A minibinder on the strand and helix of a methyltransferase

A threonine sits on a beta strand near the N-terminus of a methyltransferase from Alphaproteobacteria, offering a partner both its side chain and its backbone. That strand and a neighbouring helix formed the site for a 64-residue minibinder. All structures and outcomes described here were computed, and none was measured in an experiment.

Target sequence: MPIERDITIGGCRLIQGDARDILPLLDLQADLCVTDPPYALSSGGSRPGALGGKFSSTVYDNSGLLMDVVGWHEIGGPIFRALKPDADCYIMSDDSNLFAAHGGFIGAGFKLHSLLVWDKIVPNRTRYYMKDSEFTLYLWKGRAFDINNGGSKRVWRGHRPADAIHNTQKPVELMQIYIENSSQLGQLALDPFMGSGTTLVAAVQAGRRAIGIEKSPKHFEAACARVLAAVDAHQLQEEQVL

Starting binder: SAPRITISPGKEDGKPVVSVEANKGAKPDLEALAALIREMIKKSKNPYYPKALLAALDKALAKQ

In the starting model, I5 and I7 on the binder's first strand made backbone hydrogen bonds with target D6, T8 and G10, and binder R4 formed a salt bridge with D6. The binder's first helix laid L33, L36, I37 and M40 across a surface running from target R5 and I7 to E221, C224 and A225. Every change below was made in the binder, and each variant was built on, and compared with, the best design so far.

The first variant combined two loop changes, G10M and N46Y. Binder G10 had grazed target E239, while N46 had lightly touched target D232 and L236. The pair was predicted to weaken binding greatly, and the model found no reliable placement for the binder. The larger side chains may have been hard to accommodate, though such faint original contacts explain little.

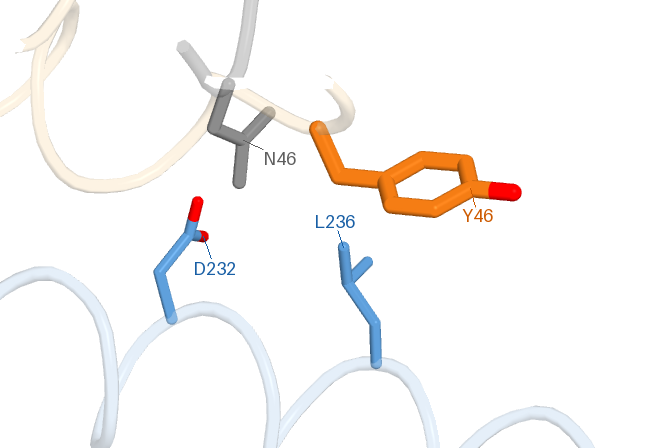
N46Y is shown near target D232 and L236, with the old side chain gray, the new one orange and the target's residues blue. In every panel, a dashed line is a polar contact in that particular model; the text goes by what most predictions agree on, which may be fewer bonds.

L36Y and M40R altered the first helix, where L36 had rested against target R5 and E221, and M40 against C224 and A225. This variant came out far behind in the prediction, with no dependable bound structure. A charged arginine probably suited the small, nonpolar side chains beneath position 40 poorly, although the tyrosine may have contributed.

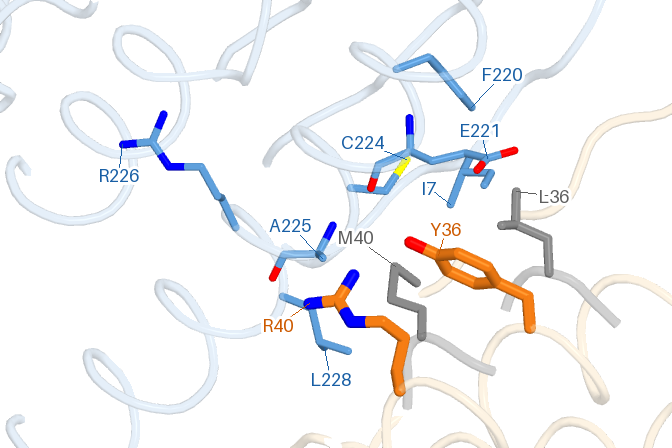
L36Y and M40R are laid onto the earlier pose, among target I7, F220, E221, C224, A225 and L228.

G10K and N46T returned to the loop positions that had brushed target E239, D232 and L236. By the model, the result was less likely to bind. T46 settled against target D232, while K10 only skimmed Q235. Losing a flexible glycine or adding a branched threonine could have strained a loop, but the contacts gave no clear cause.

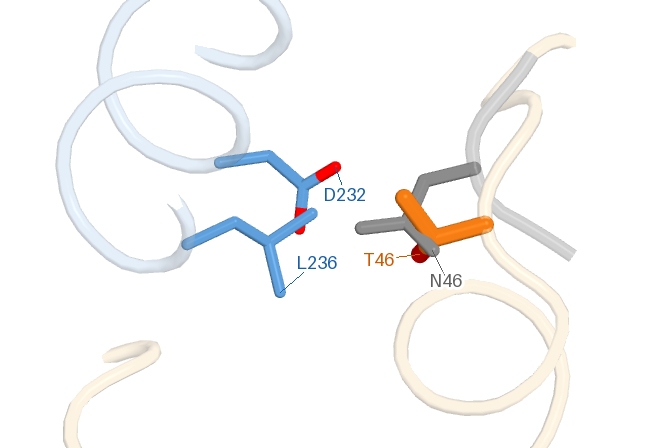
N46T is shown beside target D232 and L236.

Next came T6V, on the strand beside target T8, and Y49M, at a loop residue that had hydrogen-bonded to target E239. Predicted binding weakened sharply. V6 still touched T8, and M49 lay against target L228. Contacts also changed elsewhere: binder I5 gained target I7, while binder L33 lost both R5 and I7. That rearrangement, or the missing tyrosine hydrogen bond, may have outweighed the new packing.

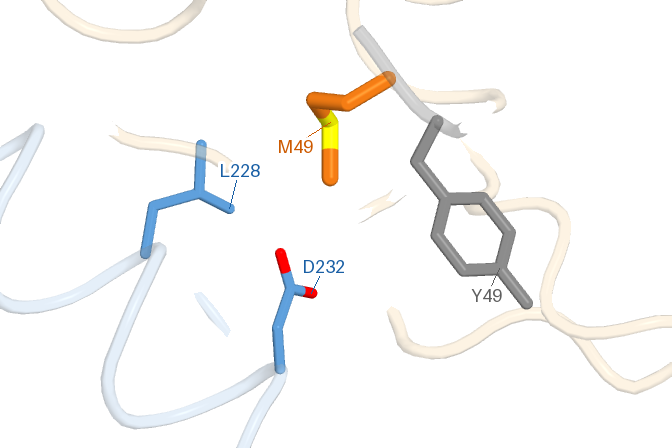
Y49M appears with target L228 and D232, with the old binder laid onto the new pose.

I7P was paired with N46M. Binder I7 had bonded through its backbone to target T8 and G10, and N46 had sat at the fringe of D232 and L236. The variant was far less likely to bind, by the model, which could not place it with confidence. Proline lacks the amide hydrogen used in strand pairing, making it the likelier culprit.

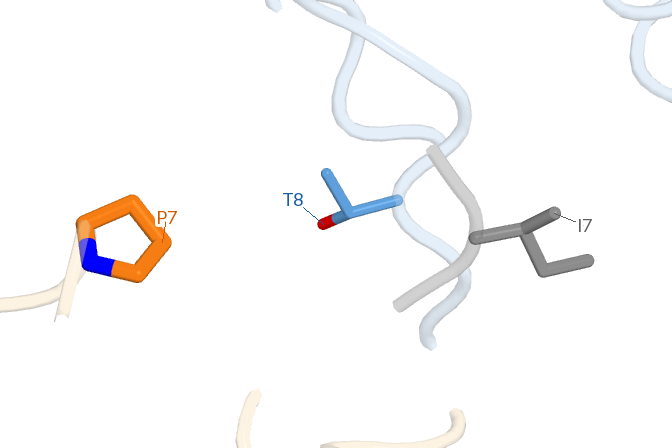
I7P is laid onto the earlier pose beside target T8.

T6S trimmed the strand residue lying against target T8, and L53R replaced a leucine on the second helix that had scarcely reached target L228. Together they came out ahead in the prediction. S6 kept the T8 contact, R53 formed a salt bridge with target D232, and binder Y48 now touched D232 and hydrogen-bonded to E239. Pairing with these acidic residues may have helped, but neither change was tested alone. Both were carried forward in the best design so far.

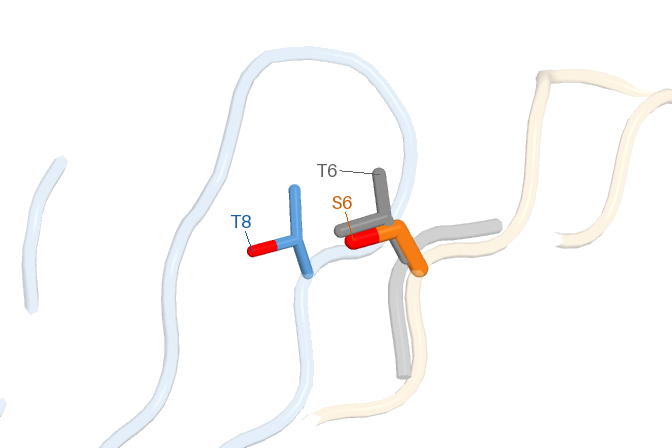
T6S is shown against target T8.

A2T changed a loop residue resting on target I3, while R53L restored leucine in place of the arginine paired with D232. Predicted binding was about the same, and neither change was kept. T2 added a hydrogen bond to the backbone of I3, and L53 had no steady partner. Binder Y48 lost its contacts, but S44 and Y49 hydrogen-bonded to target D232 and E239. The salt bridge thus seemed replaceable, perhaps because other polar contacts compensated.

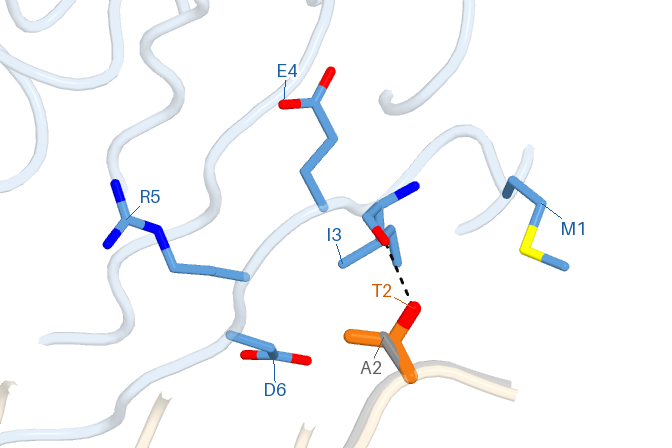
A2T is shown with target M1, I3, E4, R5 and D6.

The next variant carried A2L, beside target I3, and I7K, within the backbone pairing to target T8 and G10. It fell far behind in the prediction and yielded no trustworthy complex. Lysine can make the same backbone bonds as isoleucine, so the loss may reflect its weaker preference for strands or poorer packing within the binder. An effect of L2 could not be excluded.

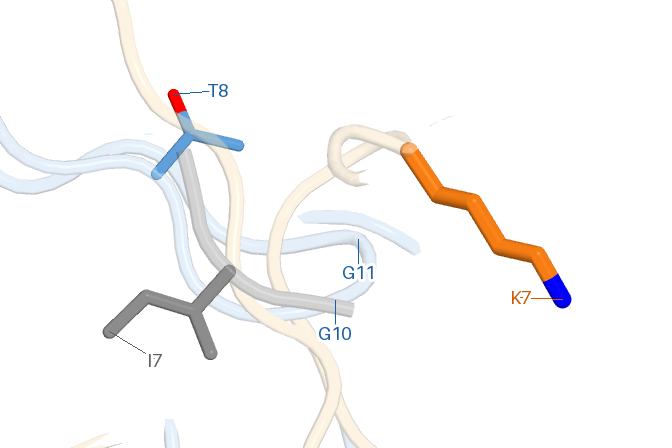
I7K is laid onto the earlier pose near target T8, G10 and G11.

L33Q and R53H changed both helices. L33 had covered target R5 and I7, and R53 had paired with D232. The combination was predicted to weaken binding severely, leaving the binder's position uncertain. Polar glutamine was plausibly a poor cover for the target's isoleucine, and histidine, being mostly uncharged, would be unlikely to preserve the salt bridge.

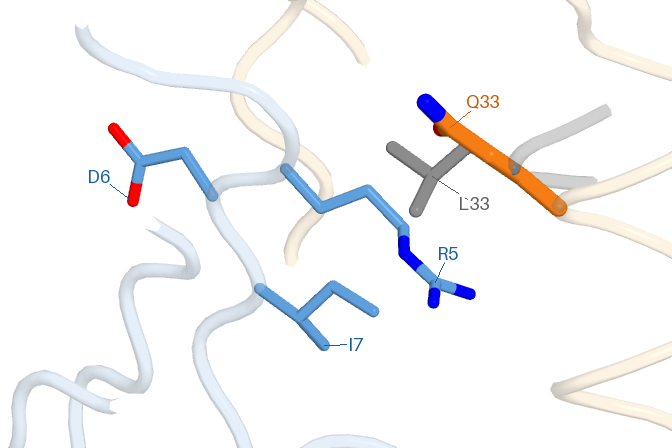
L33Q appears beside target R5, D6 and I7.

G10T came with M40F. In the best design so far, binder G10 grazed target D232 and Q235, while M40 nestled among target I9, C224, A225 and L228. By the model, this variant was much less likely to bind. T10 only brushed Q235, and F40 met A225, L228 and A229. The binder shifted, and its R4 and S6 lost contact with target T8. The rigid ring may have displaced the helix where a flexible methionine had fitted.

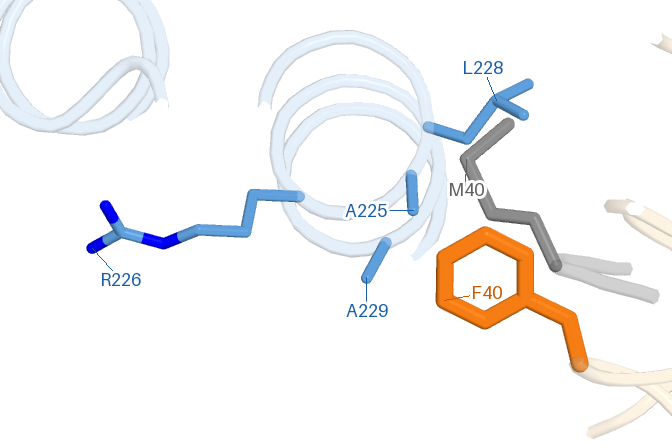
M40F is shown with target A225, R226, L228 and A229, with the old binder laid onto the new pose.

I5Y altered a strand residue bonded to the backbone of target D6 and T8, and L36E replaced the leucine against target E221. The pair came out far behind, with no convincing pose in the prediction. Glutamate next to glutamate suggests charge repulsion, and the bulky tyrosine may also have disturbed the strand.

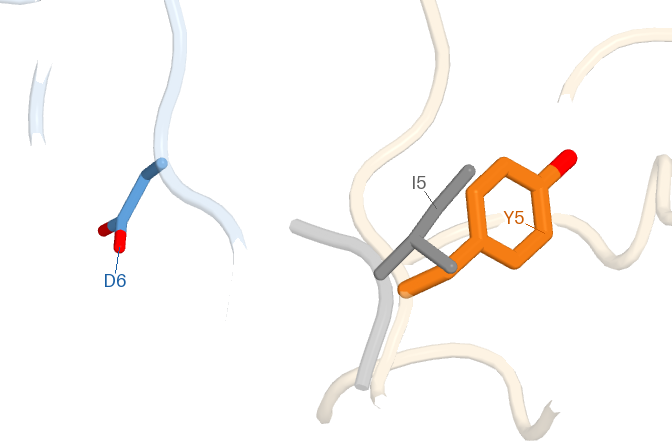
I5Y is shown beside target D6.

A2Q and R53W replaced the alanine on target I3 and the arginine paired with D232. They were predicted to weaken binding. W53 reached target L228, but Q2 only skimmed I3 and E4. Binder I5 also lost its backbone bond to target D6, and Y48 left D232. Fraying at the start of the paired strand offered one plausible explanation.

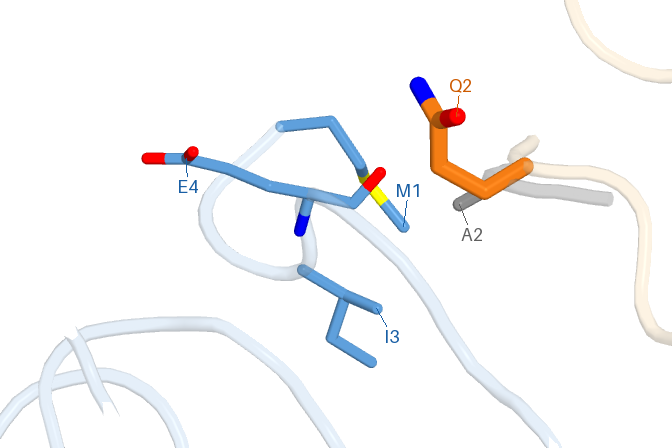
A2Q appears with target M1, I3 and E4.

R4Q and I5E changed adjacent strand residues. R4 had formed a salt bridge with target D6 and a hydrogen bond with T8, despite lying near the positive R13, while I5 had paired with the target backbone. Binding became far less likely by the model, and no reliable arrangement emerged. Removing a positive charge and adding a negative one near D6 probably cost more than any relief from R13.

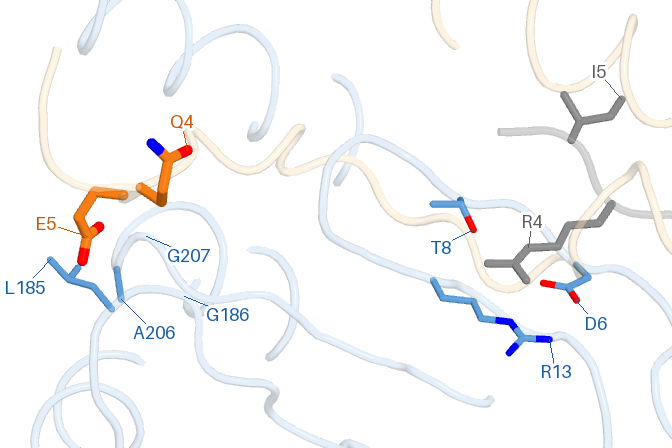
R4Q and I5E are laid onto the earlier pose, with target residues including D6, T8 and R13.

P3R and K11F flanked the strand. P3 had only grazed target D6, and K11 had made no lasting contact. The prediction put this variant far behind. New contacts did form: R3 made a salt bridge with target E4, though close to the positive R5, and F11 lay against Q235 and E239. However, the binder shifted, and its R4 and S6 lost their hold on target T8. Gains at the edges apparently came at the expense of the centre.

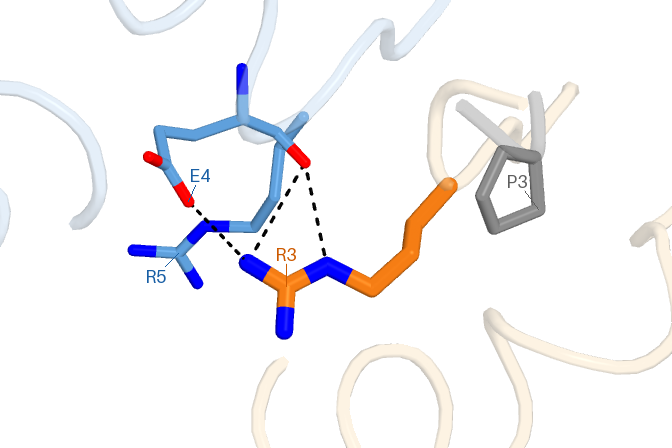
P3R is shown near target E4 and R5.

E12V changed a loop residue with no regular target partner, and I37E changed a helix residue resting on target I7. A large loss of binding was predicted, and the model could not settle on a complex. The likeliest reason was the cost of burying a charge against the target's isoleucine.

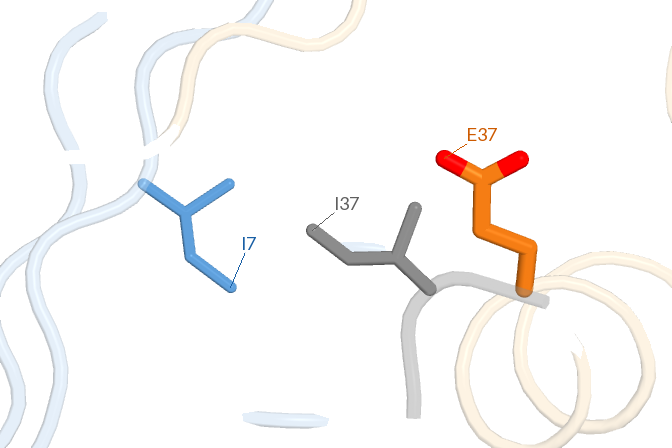
I37E is shown beside target I7.

G10P replaced the binder glycine that brushed target D232 and Q235, and L36F enlarged the leucine on target E221. This combination was predicted to strengthen binding. The backbone of P10 hydrogen-bonded to Q235, while F36 kept E221 and also reached target I7 and C224. The ring probably filled space between the target's strand and helix, and proline may have steadied the loop, though their effects could not be separated. Both joined the best design so far.

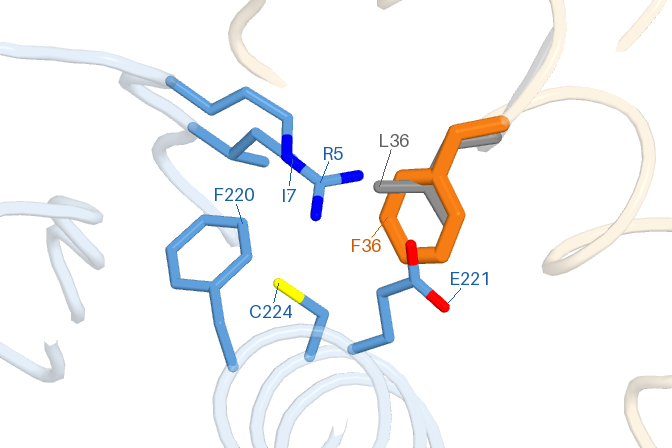
L36F appears among target R5, I7, F220, E221 and C224.

A2T was then tried with Y48N. A2 still rested on target I3, and Y48 by now only grazed target L236. The variant came out about level in the prediction and was not carried forward. T2 again hydrogen-bonded to the backbone of I3, and N48 stayed at the margin of L236, suggesting that neither swap mattered much here.

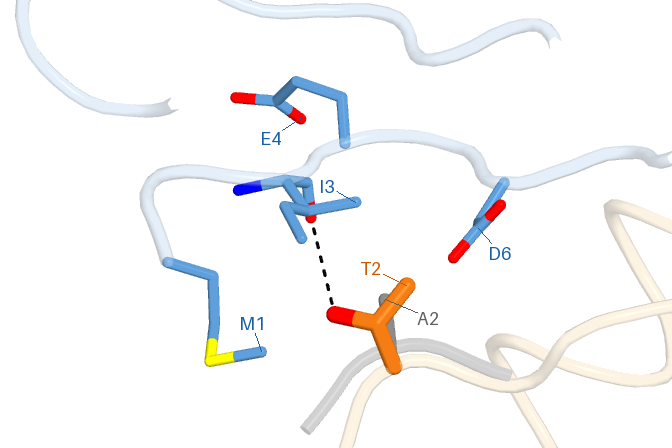
A2T is shown near target M1, I3, E4 and D6.

M40V shortened the side chain on target C224, A225 and L228, while R53I removed the salt bridge to D232. Predicted binding was essentially unchanged, so the best design so far stood. V40 kept C224 and A225, and I53 took over L228. Binder F36 additionally reached target R5 and F220, and binder K43 met E221. This redistributed packing may have made up for what was lost.

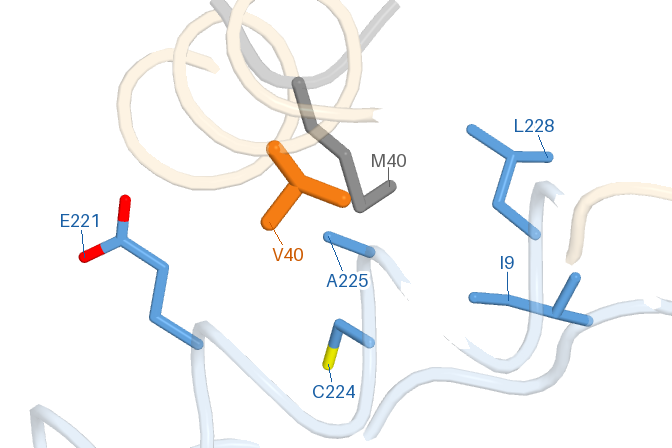
M40V is shown with target I9, E221, C224, A225 and L228.

The best design overall carried T6S, G10P, L36F and L53R. It came out far ahead of the start in the prediction, with a confidently modelled interface.

Final binder: SAPRISISPPKEDGKPVVSVEANKGAKPDLEALAAFIREMIKKSKNPYYPKARLAALDKALAKQ

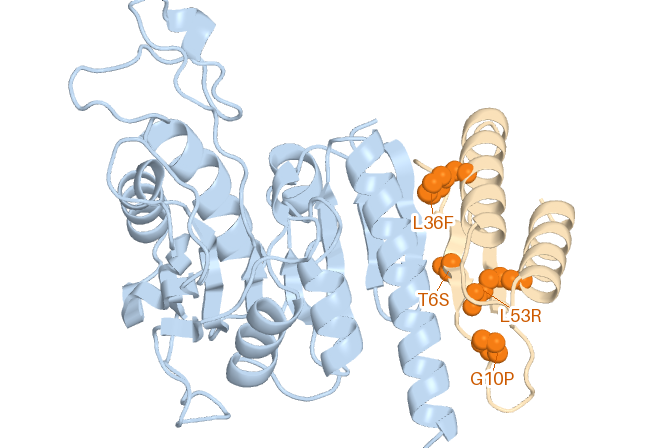
The whole final complex is shown with the target pale blue, the binder pale orange and the side chains that differ from the start as orange spheres.

For this target, the predictions favor a binder strand paired with target D6, T8 and G10, with strand-forming isoleucines at binder positions 5 and 7, an arginine at 4 to meet D6, and a small hydroxyl side chain at 6. Beside it they favor a nonpolar helix face: L33 and I37 over target I7, phenylalanine at 36 between the target's strand and helix, and a modestly sized hydrophobic residue at 40 against C224 and A225. At the rim, proline at 10 suited target Q235, while position 53 could carry arginine for D232 or, alongside other changes, leucine or isoleucine.

Because the changes came in pairs, these individual preferences remain inferences. The predictions argue against proline or new charges at the backbone-paired positions, polar or charged residues on the nonpolar helix face, a bulky ring at 40, and extra rim contacts that pull the binder away from target T8.